# Mutating an antibody Fv against the toxin RelE

The surface this antibody Fv covers on the addiction module toxin RelE, from Actinomycetota, is mostly helical. It takes in two helical stretches, the loop between them and a little of a strand, with hydrophobic side chains lying among charged ones. Every structure and every effect on binding described here is a computed prediction, not a measurement.

Target sequence: MLKSVFRTTQFKKDFKALLKKHYNPDKLRQAIDTLMAQDKQLLSTKYRDHQLTGSWRGYREIHIEGDWLVIYRVEKQELQLVLTRTGSHDDLF

Starting Fv: VH: QVQLVQSGAEVKKPGASVKVSCKAFGYISDMSLAHWVRQAPGQGLEWVGWIVPLVGFPRYAQKFQGRVTMTRDTSISTAYMELSRLRSDDTAVYYCARQGFFELPSALVYWGQGTMVTVSS VL: DIQMTQSPSSVSASVGDRVTIACQASQSISNNLNWYQQRPGKAPQLLIYKASNLHSGVPSRFSGSGSGTDFTLTINSLQPEDFATYYCQQYKSDPWTFGGGTKLEIK

Residues are numbered sequentially along each chain, not by an antibody scheme. Binder residues are marked VH or VL, and all others belong to the target. Each design is made from and compared with the template, the best design so far, beginning with the starting Fv.

Design 1. Say we engineer VH Phe101 to Ser and VH Phe102 to Leu into the binder. Gain, loss, or no real change in binding? Result: a predicted gain, and this design becomes the template. In CDR-H3, VH Phe101 only grazes target Arg29 and Asp33, so serine has little contact to lose. VH Phe102 rests against Asp33 and Ala37, whereas the leucine meets Gln30 and Asp33. Smaller side chains may fit this polar helix face better, though neither mutation can be credited alone.

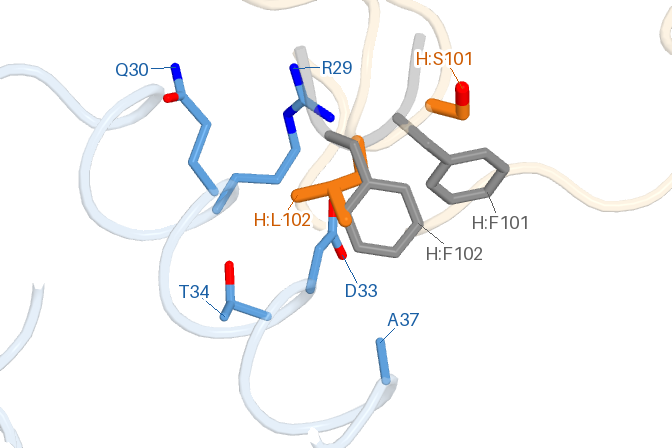
VH Phe101 to Ser and VH Phe102 to Leu near target Arg29, Gln30, Asp33 and Ala37, with old side chains gray, new ones orange and target residues blue. Each close-up shows one of several predicted models, with close polar atoms joined by dashes; the text counts only contacts that most of the models share.

Design 2. If the template acquires VH Met31 to Glu and VH Leu102 to Phe, which direction does binding move? Result: downward, the prediction says. In CDR-H1, VH Met31 touches target Arg7, Phe15, Leu28, Arg29 and Ile32. Glutamate forms a salt bridge with Arg7 but otherwise keeps only Ile32, while VH Asp30 loses its own bridge to Arg7. The restored phenylalanine merely brushes Arg29 and Asp33. Lost packing at either position could be responsible.

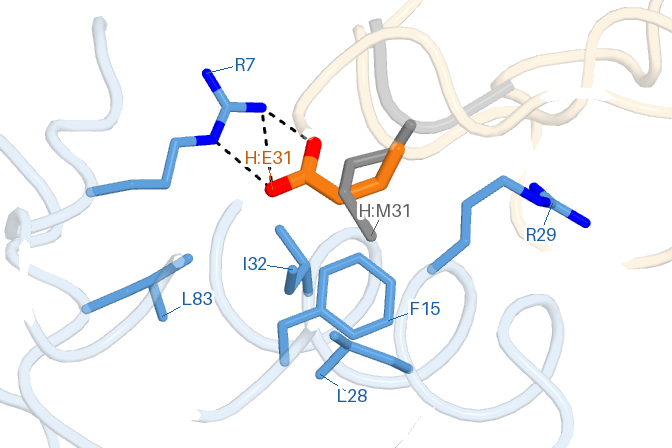
VH Met31 to Glu among target Arg7, Phe15, Leu28, Arg29 and Ile32.

Design 3. Could VH Arg59 to Met cost the binder some of its grip on the target? Result: yes, the modelled grip loosens. This CDR-H2 arginine hydrogen-bonds to the backbone of target Leu19 and to His22, and also lies against that histidine. Methionine cannot donate these bonds and scarcely reaches His22, which suggests that the polar tip of arginine matters here.

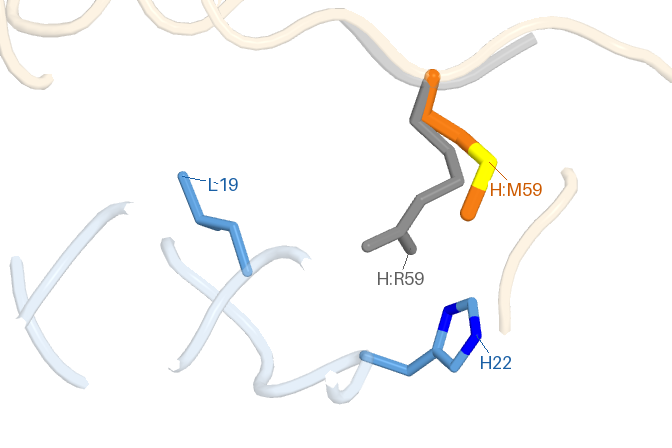
VH Arg59 to Met beside target Leu19 and His22.

Design 4. Say we introduce VH Gly56 to Asp. Gain, loss, or no real change? Result: a predicted loss. Neither residue makes a lasting target contact from this CDR-H2 position, and the backbones of VH Leu104 and VH Pro105 even gain hydrogen bonds to target Arg29. The contacts do not explain the loss. Possibly the loop needs a backbone shape that glycine adopts more easily.

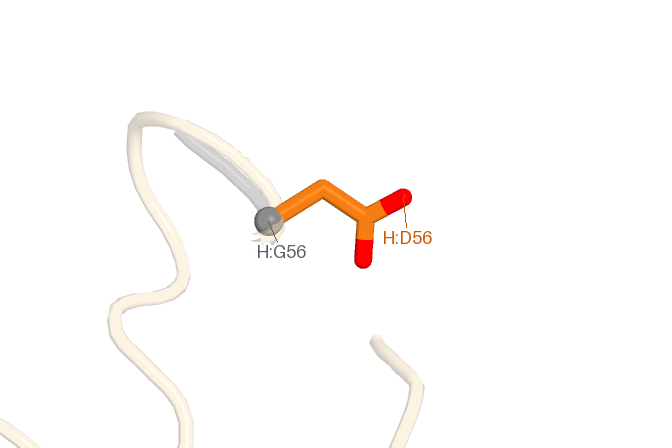
VH Gly56 to Asp, with no target residue near enough to draw.

Design 5. Supposing the template acquires VL Trp96 to Arg, which way does binding move? Result: upward, as computed, and this design is the new template. The CDR-L3 tryptophan only skims target Asp26. Arginine forms a salt bridge with it and a hydrogen bond with Asn24. Matching the target's negative charge appears to outweigh the loss of the hydrogen bond from VH Arg59 to His22.

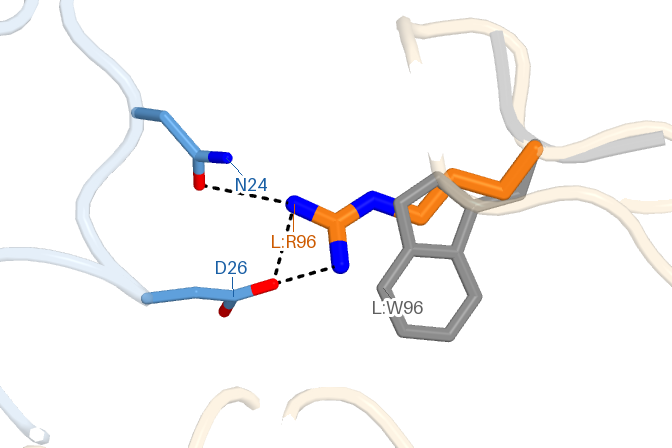
VL Trp96 to Arg beside target Asn24 and Asp26.

Design 6. Could VH Phe57 to Met weaken the binder's hold? Result: yes, the hold is predicted to weaken. The CDR-H2 phenylalanine lies against target Leu19 and Lys20. Methionine keeps both and adds Lys16; elsewhere some contacts form, while VH Val52 loses Pro25. These shifts give no clear explanation, although a rigid ring may suit this helix surface better than a flexible chain.

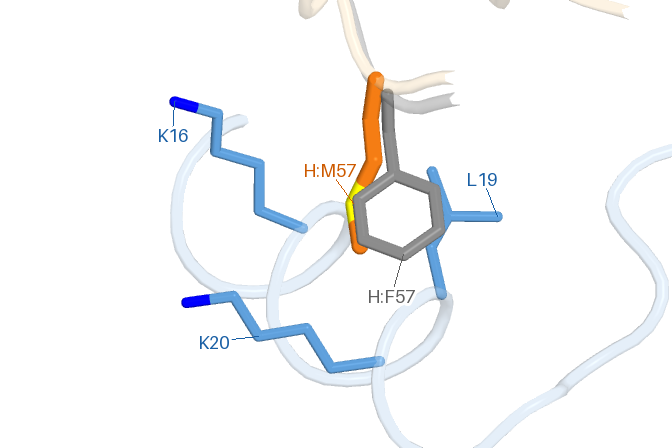
VH Phe57 to Met against target Lys16, Leu19 and Lys20.

Design 7. Say we build in VH Ser106 to Arg. Gain, loss, or no real change? Result: a computed loss. The CDR-H3 serine hydrogen-bonds to target Asp26, whereas arginine leans on it without forming a salt bridge. VL Arg96 also loses its bond to Asn24, and VH Arg59 its contact with His22. Another large cation may crowd an aspartate that already has a partner.

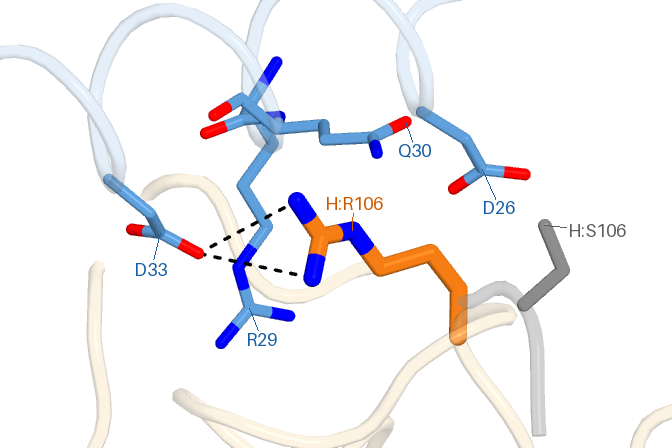
VH Ser106 to Arg near target Asp26, Arg29, Gln30 and Asp33.

Design 8. If the template instead acquires VH Ser106 to Gly, where does binding go? Result: down, according to the prediction. Without the hydroxyl, the hydrogen bond to target Asp26 disappears, and VL Arg96 again lets go of Asn24. Since a larger and a smaller residue both fare worse, the short hydrogen-bonding side chain is probably what counts.

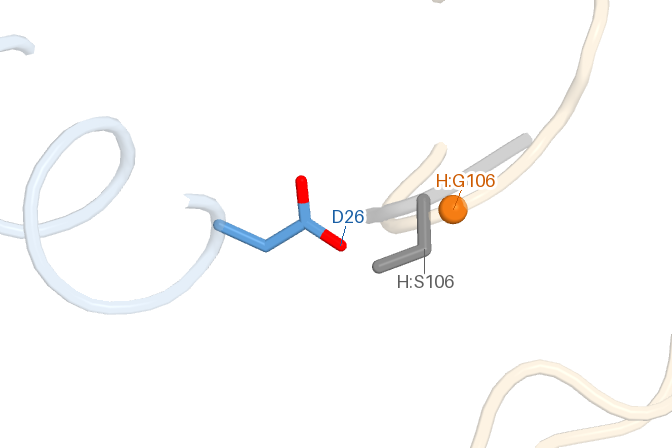
VH Ser106 to Gly beside target Asp26.

Design 9. Could VL Arg96 to Asn cost the binder some grip? Result: yes, the predicted grip loosens. Asparagine, shorter and uncharged, keeps neither the salt bridge to target Asp26 nor the hydrogen bond to Asn24. A new bond from VH Gln99 to Arg29 does not appear to compensate. Taken with the earlier tryptophan, this points to a need for reach and positive charge.

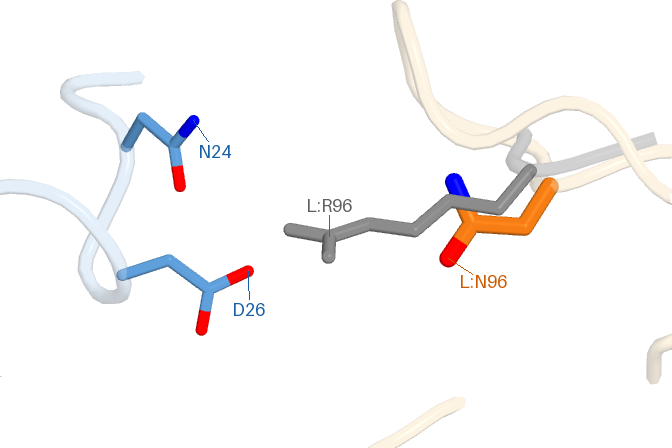
VL Arg96 to Asn near target Asn24 and Asp26.

Design 10. Say we combine VH Leu54 to Ile with VH Phe57 to Val. Gain, loss, or no real change? Result: a large predicted loss. In CDR-H2, VH Leu54 sits against target Arg7 and Phe15, but isoleucine meets Lys12 instead. Valine keeps Leu19 and trades Lys20 for Lys16, and the bond from VL Arg96 to Asn24 is lost. Both replacements are hydrophobic but branch close to the backbone, so shape may be the problem; their separate effects are unknown.

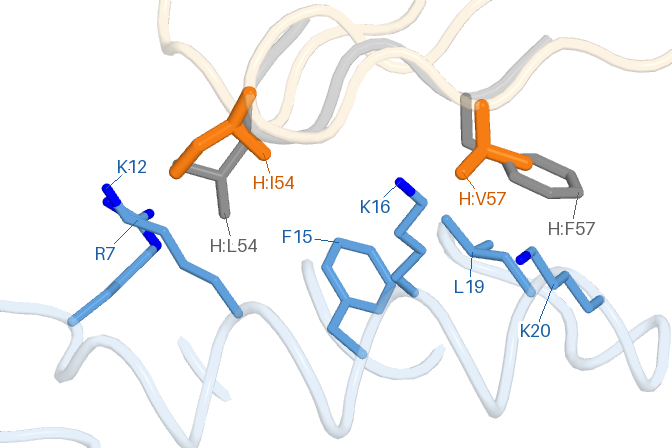
VH Leu54 to Ile and VH Phe57 to Val with target Arg7, Lys12, Phe15, Lys16, Leu19 and Lys20.

Design 11. If the template takes on VH Phe57 to Glu and VH Leu102 to Trp, which direction does binding move? Result: it is expected to fall. Glutamate retains the contacts with target Leu19 and Lys20 and adds a salt bridge to the lysine. Tryptophan touches Asp33, as leucine does. VH Arg59 gains a bond to the Tyr23 backbone, while VL Arg96 loses Asn24. The contacts leave the cause unclear; either the missing ring or the added bulk could contribute.

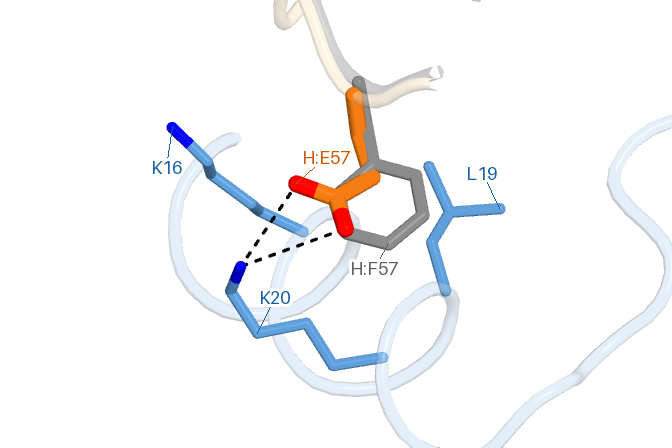
VH Phe57 to Glu beside target Lys16, Leu19 and Lys20.

Design 12. Could VH Val55 to Gln with VH Pro105 to Tyr loosen the binder's grip? Result: yes, the modelled grip loosens greatly. VH Val55 in CDR-H2 contacts target Lys12 and Phe15, and glutamine keeps only Phe15. In CDR-H3, tyrosine presses against Asp26 and Gln30, where proline just grazes Gln30. Among other shifts, VH Val52 loses Pro25 and VH Arg59 loses His22. The larger side chains may unsettle the fit, but the blame cannot be divided.

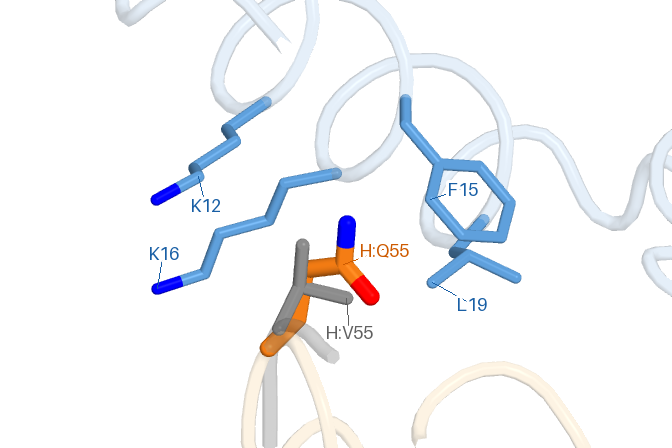
VH Val55 to Gln near target Lys12, Phe15, Lys16 and Leu19.

Design 13. Say we engineer in VH Pro105 to Val. Gain, loss, or no real change? Result: a predicted gain, and the mutation joins the template. In place of proline's glancing contact with target Gln30, valine settles against both Arg29 and Gln30. VH Met31 meanwhile exchanges Arg29 for Ile32, and VH Val52 loses Pro25. A compact hydrophobic group plausibly fits along the carbon stems of these polar target side chains.

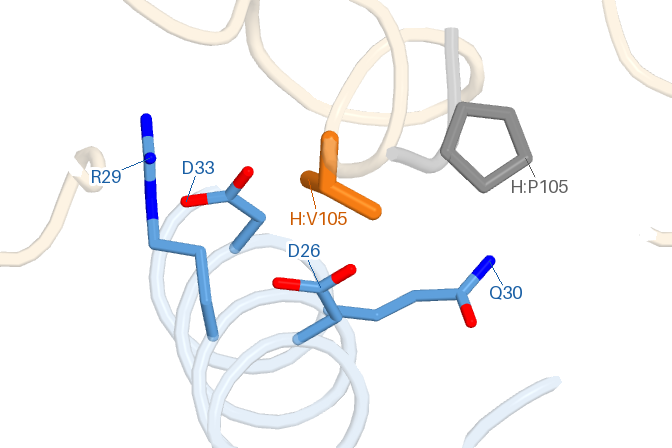
VH Pro105 to Val near target Asp26, Arg29, Gln30 and Asp33.

Design 14. Should the template acquire VH Ser101 to Arg, which way does binding move? Result: probably nowhere; predicted binding stays about level, and the template keeps serine. Both residues make only faint contact with target Arg29 and Asp33. An opposite charge nearby does not guarantee a salt bridge.

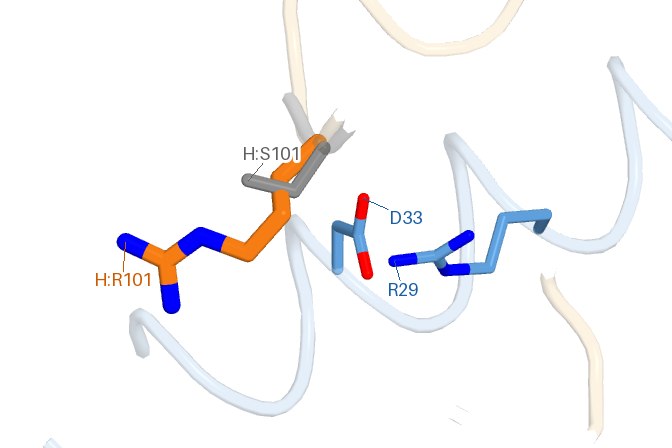
VH Ser101 to Arg near target Arg29 and Asp33.

Design 15. Could VH Met31 to Glu with VH Val105 to Ala cost the binder some of its hold? Result: no, the computed hold stays much as before, and the template is unchanged. Glutamate gives up target Phe15 and Leu28 and takes over the Arg7 salt bridge from VH Asp30. Alanine keeps only Gln30, and VL Arg96 loses Asn24. New hydrogen bonds, from VH Ser32 to Arg29 and from VH Arg59 to His22, may offset these losses.

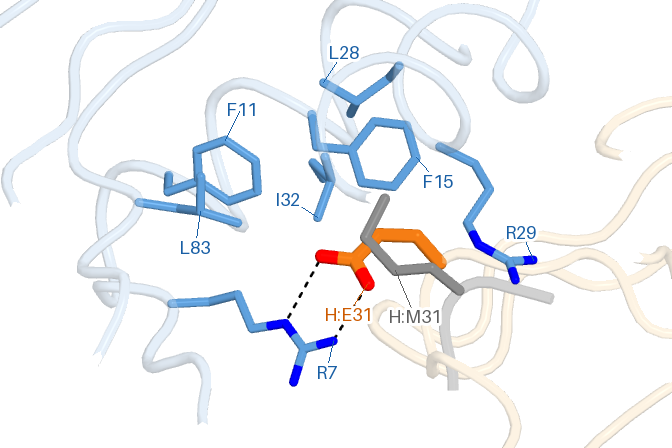
VH Met31 to Glu amid target Arg7, Phe11, Phe15, Leu28, Arg29 and Ile32.

The best overall is design 13, which is predicted to bind far better than the starting Fv. It carries VH Phe101 to Ser, VH Phe102 to Leu, VH Pro105 to Val and VL Trp96 to Arg.

Final Fv: VH: QVQLVQSGAEVKKPGASVKVSCKAFGYISDMSLAHWVRQAPGQGLEWVGWIVPLVGFPRYAQKFQGRVTMTRDTSISTAYMELSRLRSDDTAVYYCARQGSLELVSALVYWGQGTMVTVSS VL: DIQMTQSPSSVSASVGDRVTIACQASQSISNNLNWYQQRPGKAPQLLIYKASNLHSGVPSRFSGSGSGTDFTLTINSLQPEDFATYYCQQYKSDPRTFGGGTKLEIK

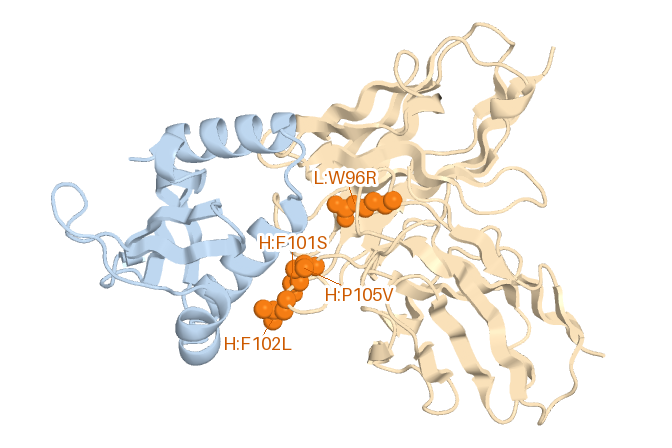
The whole final complex, with the target pale blue, the binder pale orange and the side chains that differ from the start as orange spheres.

Over target Phe15, Leu19, Pro25, Leu28 and Ile32, the predictions favor a well-fitted hydrophobic cover. VH Met31, VH Leu33, VH Trp50, VH Val52, VH Leu54, VH Val55 and the ring of VH Phe57 supply it. Around target Asp26 they favor specific polar partners: a long cation at VL 96 and a small hydroxyl at VH 106, alongside VH Gln99. They also favor arginine at VH 59, which bonds to the Leu19 backbone, while VH Asp30 pairs with Arg7.

Along target Arg29, Gln30 and Asp33, the best design places medium-sized aliphatic residues at VH 102 and VH 105, and VH 101 accepts serine or arginine. The predictions argue against replacing VH Phe57, putting aspartate in place of VH Gly56, or giving up the hydrogen bonds of VH Arg59, VH Ser106 and VL Arg96. The largest predicted losses come from paired mutations that include VH 54 or VH 55, so changes to the CDR-H2 residues over target Phe15 call for particular caution.